# Reading a nanobody interface on a Bacillus Atg14 domain-containing protein

The starting design was a 123-residue nanobody that straddled two surfaces of its target, an Atg14 domain-containing protein from Bacillus. CDR1 and much of CDR2 lay against the target's helices, while CDR3 reached across to a hydrophobic patch on and beside its strands.

Target sequence: MIDVHCDSCSNPFYIRLQEQSHVKGVIETFFVCPHCGKRTTAAVTNHEVRKKIDELKTLRLEIGRADSEKEIDILRLKVDKLKAEIDEKMTDLKQRYGKR

Starting nanobody: QVQLVESGGGLAQAGGSLRLSCAASGRTFIIDAMAWFRQPPGKEREFVAAGSWFGGSTYYADSVKGRFTISRDNAKNTVYLQMNSLKPEDTAVYYCAASSDILGPFRPGLAYWGQGTQVTVSS

Structure prediction before any mutation:
């Protein structure tokens, strides 16, 4: 459990994640302070980002099964590139759909 | 699979600054989020700050907001906690934690923890 203090009212609470669907398959994950109702966006994804996250999970499994350091190095580069793509797209989505 | 090592702790005066580092090693490609927690003397561990690898999101406990800044260096697999305007109540063992979940800082069960670094702030 994560015990935090609300940015607005300073009361402690445990985070409970909720989801809201937006247009074009965009899903916002957020939590709400139960004391004052402040909403904080934790993540925003769309179909493309969720597919890339699934690809990332697959690449991580491939690294766990790799037998050579050359194969591991190649796969790590693919992971790094994919993480950068996810980061860029999620940053843009959060700016467009996120609330503070 | 992942080792986290905190450093940069020590003794500071009230009003002073410290910068904590958390270096990740091992299978760091599985890390999607990192956070800082602290355990004050005689109290339970409490959340301090979190940063996601994705979306540029940072979050702070109200008690440190405006004074502490989390940042990261992806090339070094390192997360920093810049602590300014230190107060005696900031005295604690500071722990770095990591998750392989993009929502990890907001979910129970952070999978990897460092051993902690002591921060002591005297008045």
């Amino acid at each position: 459990m994560i015990d935090v203090h609300c940015d607005s009212c300073s009361n402690p609470f445990y985070i409970r994640l909720q989801e809201q669907s937006h247009v074009k398959g965009v899903i916002e994950t957020f939590f709400v302070c139960p004391h004052c109702g402040k909403r904080t966006t934790a993540a925003v994804t769309n179909h493309e980002v969720r597919k890339k996250i699934d690809e990332l999970k697959t690449l991580r499994l491939e690294i766990g099964r790799a037998d050579s350091e050359k194969e591991i190095d190649i796969l790590r580069l693919k992971v790094d590139k994919l993480k950068a793509e996810i980061d860029e797209k999620m940053t843009d989505l959060k700016q467009r759909y996120g609330k503070r | 699979q992942v080792q986290l090592v905190e450093s940069g702790g020590g003794l500071a005066q009230a009003g002073g600054s410290l910068r904590l580092s958390c270096a990740a090693s091992g299978r760091t490609f599985i890390i999607d989020a990192m956070a800082w927690f602290r355990q004050p003397p005689g109290k339970e561990r409490e959340f301090v700050a979190a940063g996601s690898w994705f979306g540029g999101s940072t979050y702070y406990a109200d008690s440190v907001k405006g004074r502490f800044t989390i940042s990261r260096d992806n090339a070094k697999n390192t997360v920093y906690l810049q602590m300014n305007s230190l107060k005696p109540e900031d005295t604690a063992v500071y722990y770095c934690a990591a998750s392989s979940d993009i929502l990890g800082p907001f979910r129970p069960g952070l999978a990897y923890w460092g051993q902690g670094t002591q921060v002591t702030v005297s008045s």

All structures and outcomes here were computed, with each verdict resting on a predicted interface and none on an experiment. Numbering is sequential along each chain and follows no antibody scheme.

On the helices, the binder's Asp32 formed a salt bridge with target Arg60, and its Phe54 rested against target Lys83, Ile86, Asp87 and Met90. On the strand side, its Phe106 covered target Ile15, Leu17, Phe31 and Ala42.

## Round 1: I30Q

The I30Q form of the binder was predicted to grip the target about as tightly as the starting design. Ile30 in CDR1 only grazed target Arg60, and glutamine did the same, so there seemed little to gain or lose. The starting design remained the current lead.

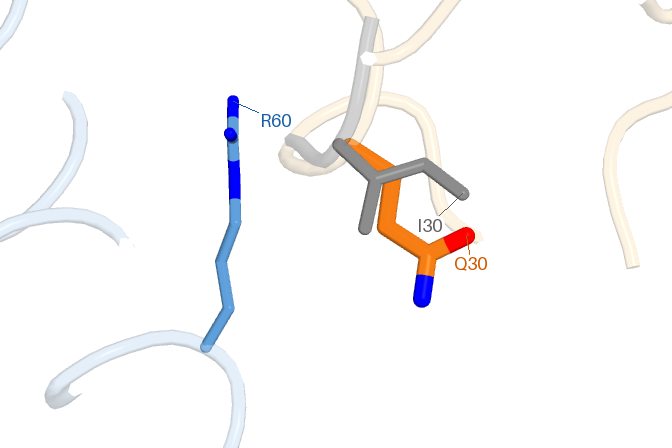
I30Q beside target Arg60, with the old side chain in gray, the new one in orange and the target in blue. These views use one predicted model apiece and draw its polar contacts as dashes; the text counts only contacts that most of the models share.

## Round 2: G55Q

For G55Q, the computed verdict was neutral for binding, and the replacement was not kept. In CDR2, Gln55 preserved glycine's backbone hydrogen bond to target Asp87 and added a hydrogen bond to target Lys94. Elsewhere, binder Phe29 lost its packing against target Arg60. There was evidently room for a side chain here, though the extra bond brought no net benefit.

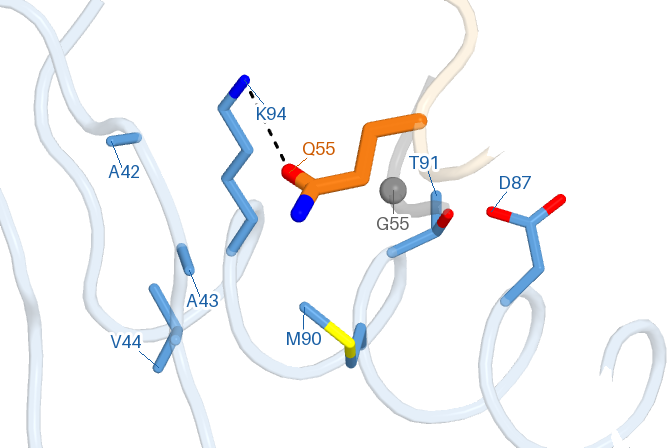
G55Q among target residues including Asp87, Met90, Thr91 and Lys94.

## Round 3: G104T

Once G104T was made, the binder was expected to hold the target about as tightly as the current lead, which stayed in place. Neither residue at this CDR3 position made a lasting contact, yet the pose shifted. Binder Arg27 gained salt bridges to target Glu69 and Asp73, while binder Phe29 let go of target Arg60 and Ile63. The gains and losses may have cancelled.

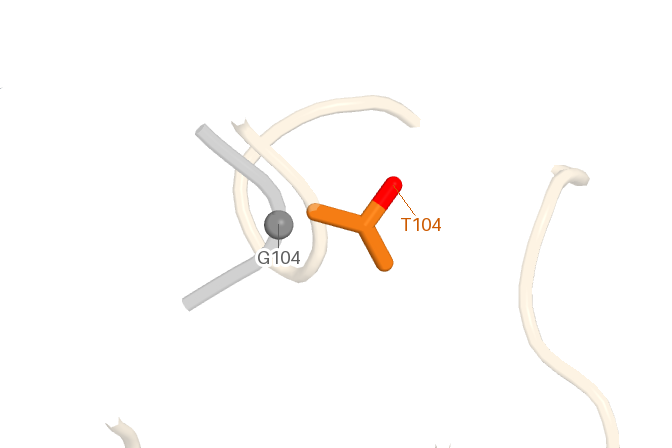
G104T, with no target residue near enough to be drawn.

## Round 4: F106L

The predicted affinity conferred by F106L roughly equalled that of the current lead, and phenylalanine stayed. Of the target patch that binder Phe106 had covered, the smaller leucine reached only Leu17. CDR1 also made the same exchange of contacts as in round 3, which may have offset the lost packing in this design.

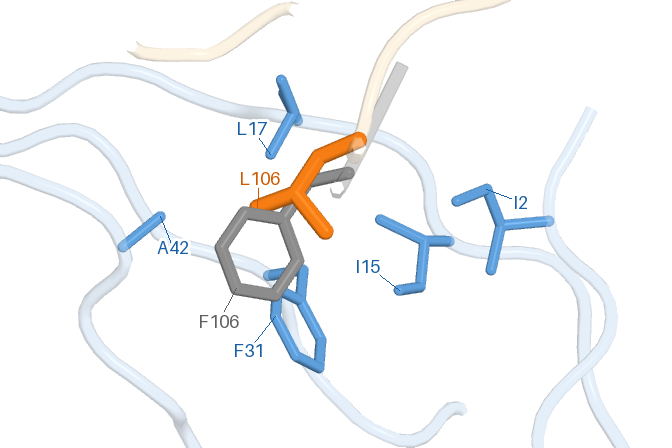
F106L with target Ile2, Ile15, Leu17, Phe31 and Ala42.

## Round 5: R27Y

The R27Y form held the target about as firmly as the current lead in the prediction, and was set aside. In the lead, Arg27 of CDR1 merely brushed target Ile63 and Gly64, and tyrosine found no steady partner. Trading the charge for a ring apparently mattered little at the rim of the interface.

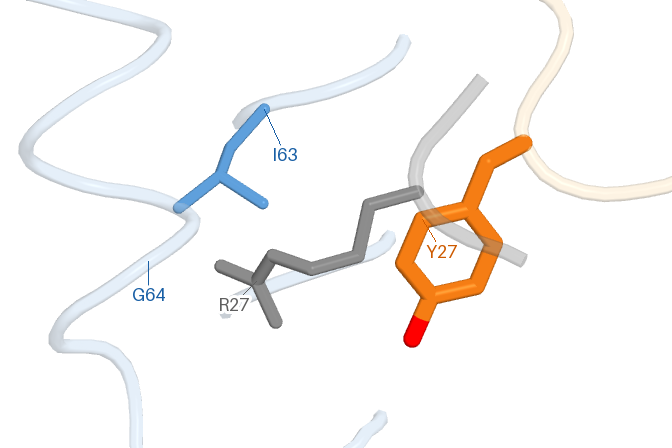
R27Y near target Ile63 and Gly64.

## Round 6: G55R

G55R was computed to be destabilizing for binding and was dropped. Binder Gly55 had hydrogen-bonded through its backbone to target Asp87, but the variant could not be placed reliably, so its contacts offered no explanation. Since glutamine had been tolerated, arginine's extra length or its positive charge near target Lys94 was a likelier cause than the loss of glycine itself.

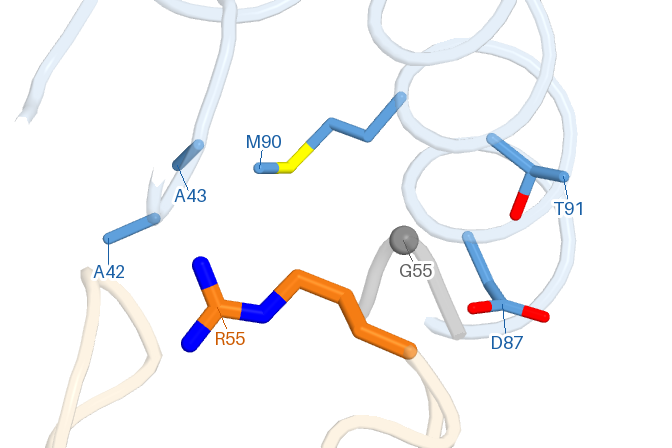
G55R with target Ala42, Ala43, Asp87, Met90 and Thr91.

## Round 7: D32W

With D32W made, the binder was predicted to grip more loosely than the current lead, so aspartate stayed. The replacement removed the CDR1 carboxylate that paired with target Arg60, and no trustworthy pose emerged. The lost salt bridge and the bulky indole were both plausible causes, which this round could not separate.

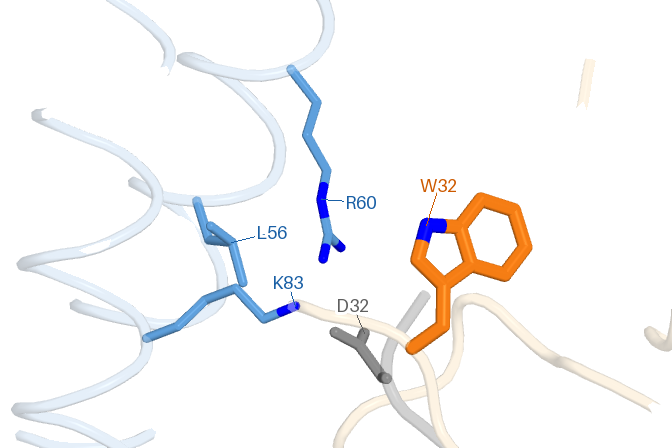
D32W laid onto the earlier design's pose, with target Leu56, Arg60 and Lys83.

## Round 8: F29D

The modelled affinity conferred by F29D exceeded that of the current lead, and this variant took its place. Phe29 in CDR1 had leaned on target Arg60, Ile63 and Arg76. Aspartate kept the backbone hydrogen bond to Arg60, added another to target Lys83, and sat against target Ile63 and Val79. Binder Arg27 also settled onto target Arg60 and Ile63, although binder Leu103 lost some packing.

A small acidic residue probably suited this basic stretch of helix better than a ring did. It formed no salt bridge, however, so the benefit may have come from general electrostatics or a better-seated loop.

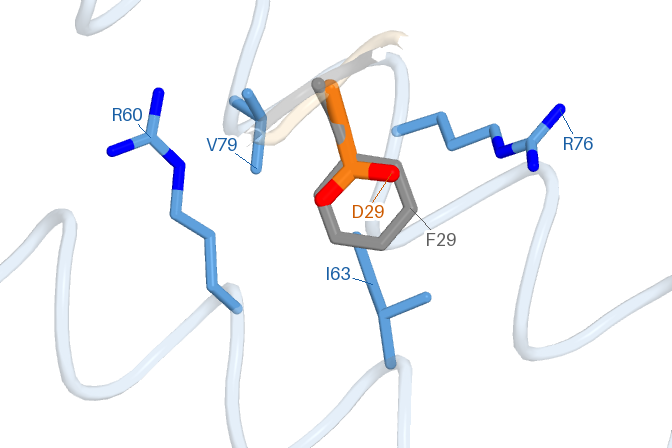
F29D with target Arg60, Ile63, Arg76 and Val79.

## Round 9: S57F

The S57F form was predicted to grip the target more tightly, and it became the current lead, with F29D retained. Ser57 in CDR2 had hydrogen-bonded to target Lys94, whereas phenylalanine lay against target Thr41 and Ala42. Binder Tyr59 gained contact with target Asp7, and framework Phe47 met target Val4, while binder Phe106 withdrew from target Phe31 and Ala42. Covering the strand surface with a ring was presumably worth more than a polar bond to a flexible lysine.

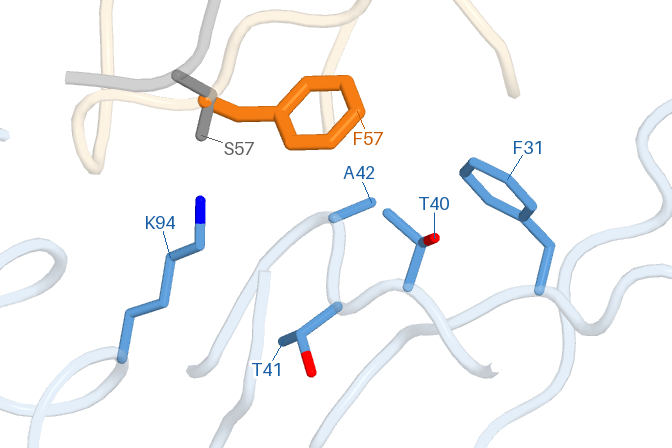
S57F with target Phe31, Thr40, Thr41, Ala42 and Lys94.

## Round 10: I31Y

The prediction classed I31Y as destabilizing for binding, and it was not kept. Binder Ile31 had made a backbone hydrogen bond to target Lys83, but tyrosine only skimmed that residue and target Arg60. Binder Gly26 also lost its bond to target Arg76, and binder Asp29 left target Ile63. The larger side chain seemed to unseat CDR1, a reminder that backbone contacts can depend on side-chain shape.

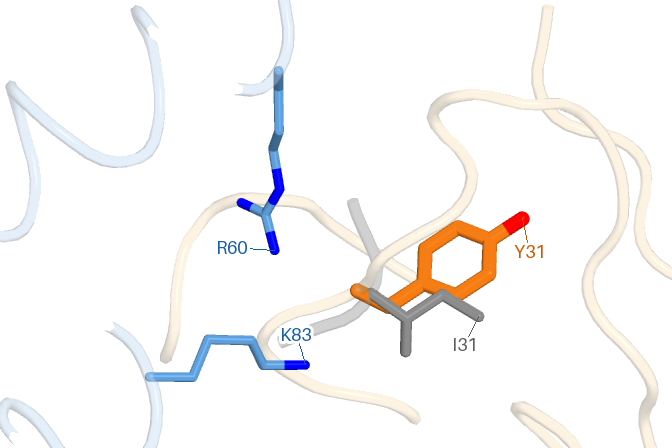
I31Y beside target Arg60 and Lys83.

## Round 11: Y59N

Once Y59N was made, the modelled grip was looser than that of the current lead, which was retained. Tyr59 in CDR2 had by now spread over target Val4, Asp7, Phe31 and Thr40, with a hydrogen bond to the Asp7 backbone. Asparagine scarcely reached Thr40. It was probably too short to supply either the ring's surface or its well-placed hydroxyl.

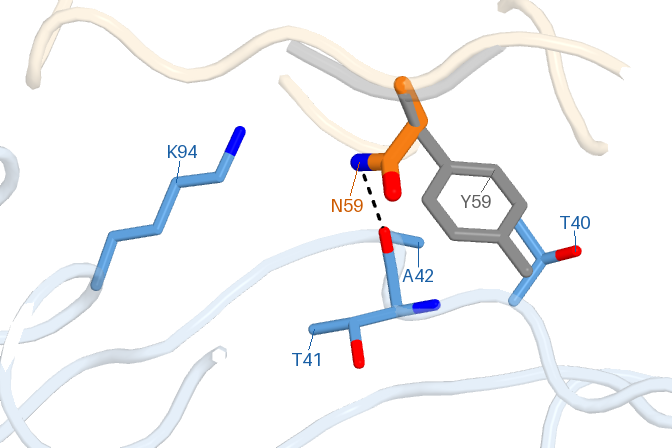
Y59N, with the old binder laid onto the new pose, near target Thr40, Thr41, Ala42 and Lys94.

## Round 12: I30D

The computed affinity with I30D trailed that of the current lead, so isoleucine stayed. Binder Ile30 now rested against target Arg60, and aspartate made only glancing contact despite its complementary charge. Binder Asp29 gained a salt bridge to target Arg76, but framework Arg72 lost its own to target Asp87. Glutamine had been harmless when this position hardly touched the target, so the cost may have reflected the newer packing or the crowding of another acid into the loop.

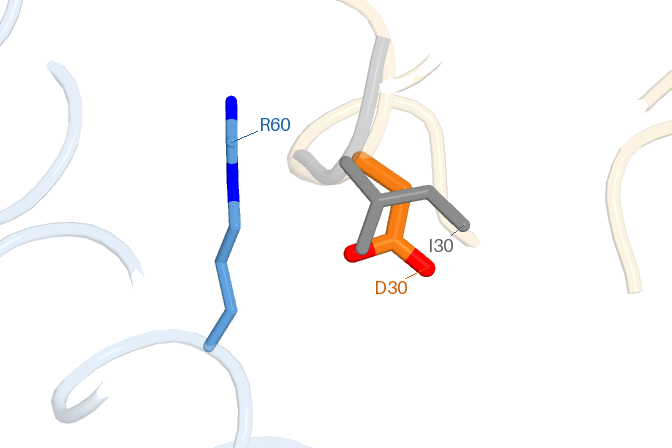
I30D next to target Arg60.

## Round 13: F106S

The F106S form was predicted to grip the target far less tightly than the current lead and was discarded. Binder Phe106 had lain against target Ile15 and Leu17, while serine only grazed Ile15. Binder Tyr59 also lost its hold on target Asp7. A small polar side chain probably left bare a hydrophobic patch that leucine had at least partly covered.

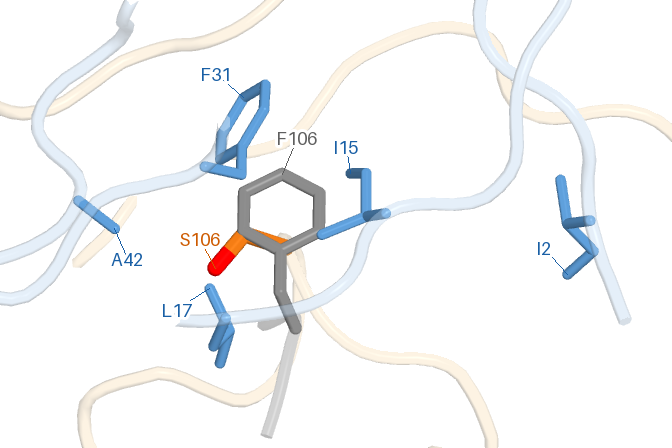
F106S with target Ile2, Ile15, Leu17, Phe31 and Ala42.

## Round 14: F57N

The computed verdict on F57N was destabilizing, and the current lead stood. Asparagine exchanged the ring's packing on target Thr41 and Ala42 for hydrogen bonds to the Ala42 backbone and target Lys94. Binder Phe106 returned to target Phe31 and Ala42, and binder Tyr59 left target Asp7, largely reversing round 9. As with serine, polar bonds seemed a poor substitute for the ring.

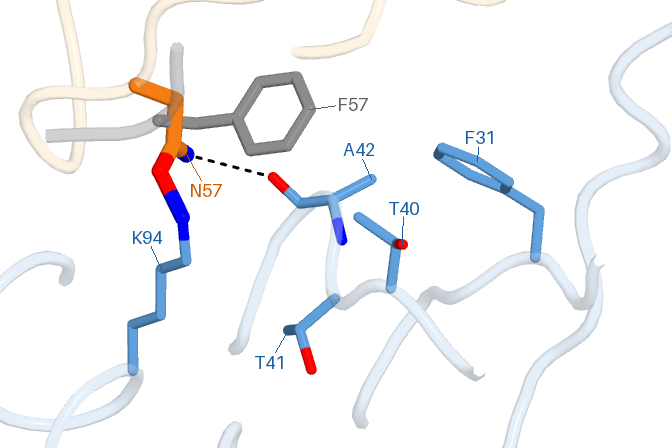
F57N with target Phe31, Thr40, Thr41, Ala42 and Lys94.

## Round 15: P105L

Once P105L was made, the binder was predicted to grip far more tightly than the current lead, and the replacement joined F29D and S57F in a new lead. Pro105 in CDR3 had just brushed target Ile2, and leucine made no steady contact, so direct packing did not explain the gain.

Next door, however, binder Phe106 formed a backbone-to-backbone hydrogen bond with target Ile2, and binder Leu103 met target Ile15. Binder Phe57 and Arg107 gave up target Thr41 and Leu17, respectively. Proline restricts the backbone, and removing it may have freed CDR3 to pair with the target's N-terminus.

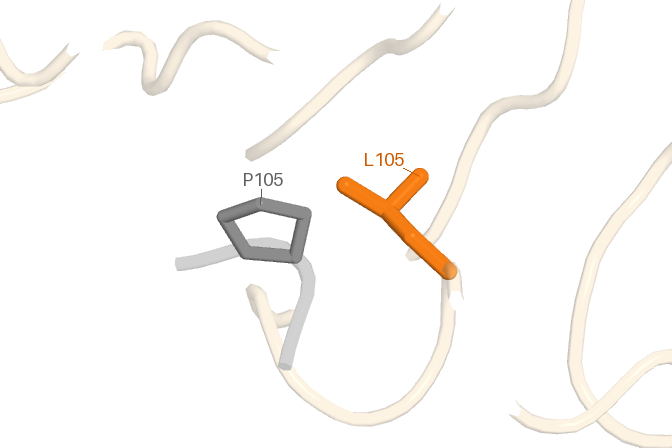
P105L, with the old binder laid onto the new pose and no target residue close enough to draw.

## Round 16: F57E

The predicted affinity conferred by F57E fell far short of the current lead's, and phenylalanine was kept. The binder's ring had been lying on target Phe31 and Ala42, whereas glutamate turned to target Lys94 and formed a salt bridge. Binder Phe47 and Tyr59 both lost target Val4. Serine, asparagine and glutamate had each engaged Lys94 and each fared worse than phenylalanine, suggesting that hydrophobic packing was what counted here.

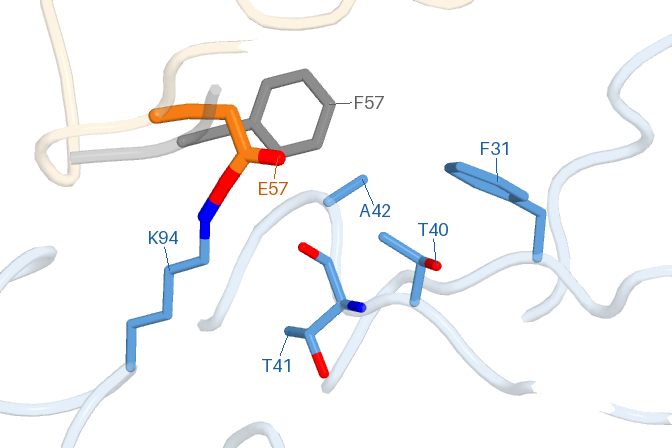
F57E with target Phe31, Thr40, Thr41, Ala42 and Lys94.

## Round 17: F106L

The F106L form of the current lead was modelled as gripping far less tightly and was not carried forward. Binder Phe106 had been touching target Val4 and Ile15 while bonding to the backbone of target Ile2. Leucine sat on target Ile15 and Leu17 without that bond, and binder Pro108 lost Ile2 as well. The same replacement had been neutral in round 4, so the ring apparently became important as CDR3 took up its new arrangement.

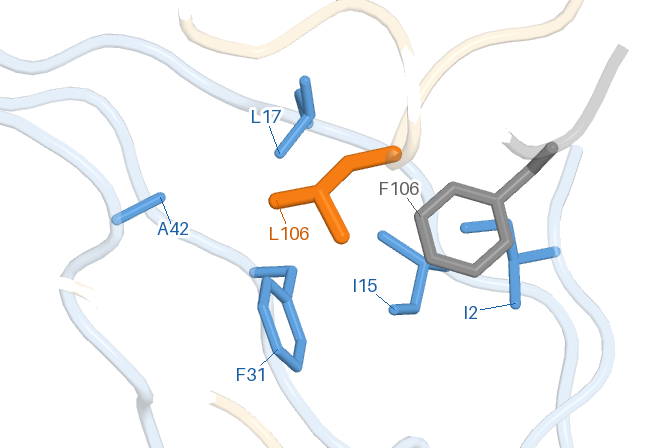
F106L, with the old binder laid onto the new pose, among target Ile2, Ile15, Leu17, Phe31 and Ala42.

## Round 18: R107I

R107I was computed to be strongly destabilizing for binding, and arginine stayed. Arg107 in CDR3 had rested against target Met1, while isoleucine only skimmed target Leu17. Binder Phe47 and Tyr59 lost target Val4, and binder Phe57 moved off target Phe31 toward Thr41, Ala43 and Met90. Arginine had made no salt bridge with the target, so its reach may have mattered more than its charge.

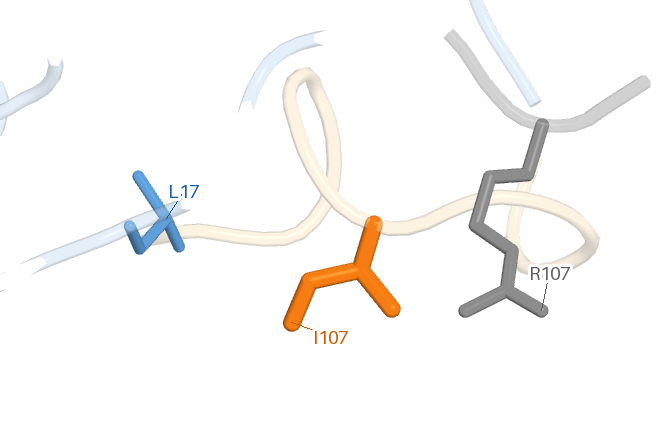
R107I, with the old binder laid onto the new pose, near target Leu17.

## The design carrying F29D, S57F and P105L

The best design overall was the lead from round 15. It was predicted to bind far better than the starting nanobody, with a confidently modelled interface.

Final nanobody: QVQLVESGGGLAQAGGSLRLSCAASGRTDIIDAMAWFRQPPGKEREFVAAGSWFGGFTYYADSVKGRFTISRDNAKNTVYLQMNSLKPEDTAVYYCAASSDILGLFRPGLAYWGQGTQVTVSS

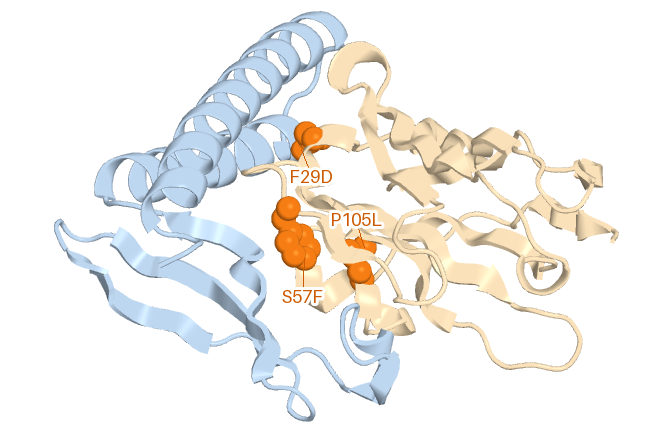
The whole final complex, with the target in pale blue, the binder in pale orange and the side chains changed by F29D, S57F and P105L as orange spheres.

## What this target wants from a binder

Along the helices, the predictions favored aspartates at binder positions 29 and 32, facing target Arg60 and Lys83, with isoleucines at 30 and 31 between them. Binder Phe54 also packed against the helical surface, though it was never varied.

On the strands, they favored aromatic rings at binder positions 57 and 59. In CDR3, they preferred leucine over proline at 105, with Phe106 and Arg107 engaging the target's N-terminus. Binder Phe37, Pro108 and Trp113, all untested, gathered around target Ile2.

The predictions argued against polar replacements for the rings at binder positions 57, 59 and 106, large aromatics at 31 and 32, aspartate at 30, arginine at 55 and isoleucine at 107. Once CDR3 had paired with the target's N-terminus, even leucine at 106 was disfavored, so a replacement tolerated in one pose needed checking again in the next.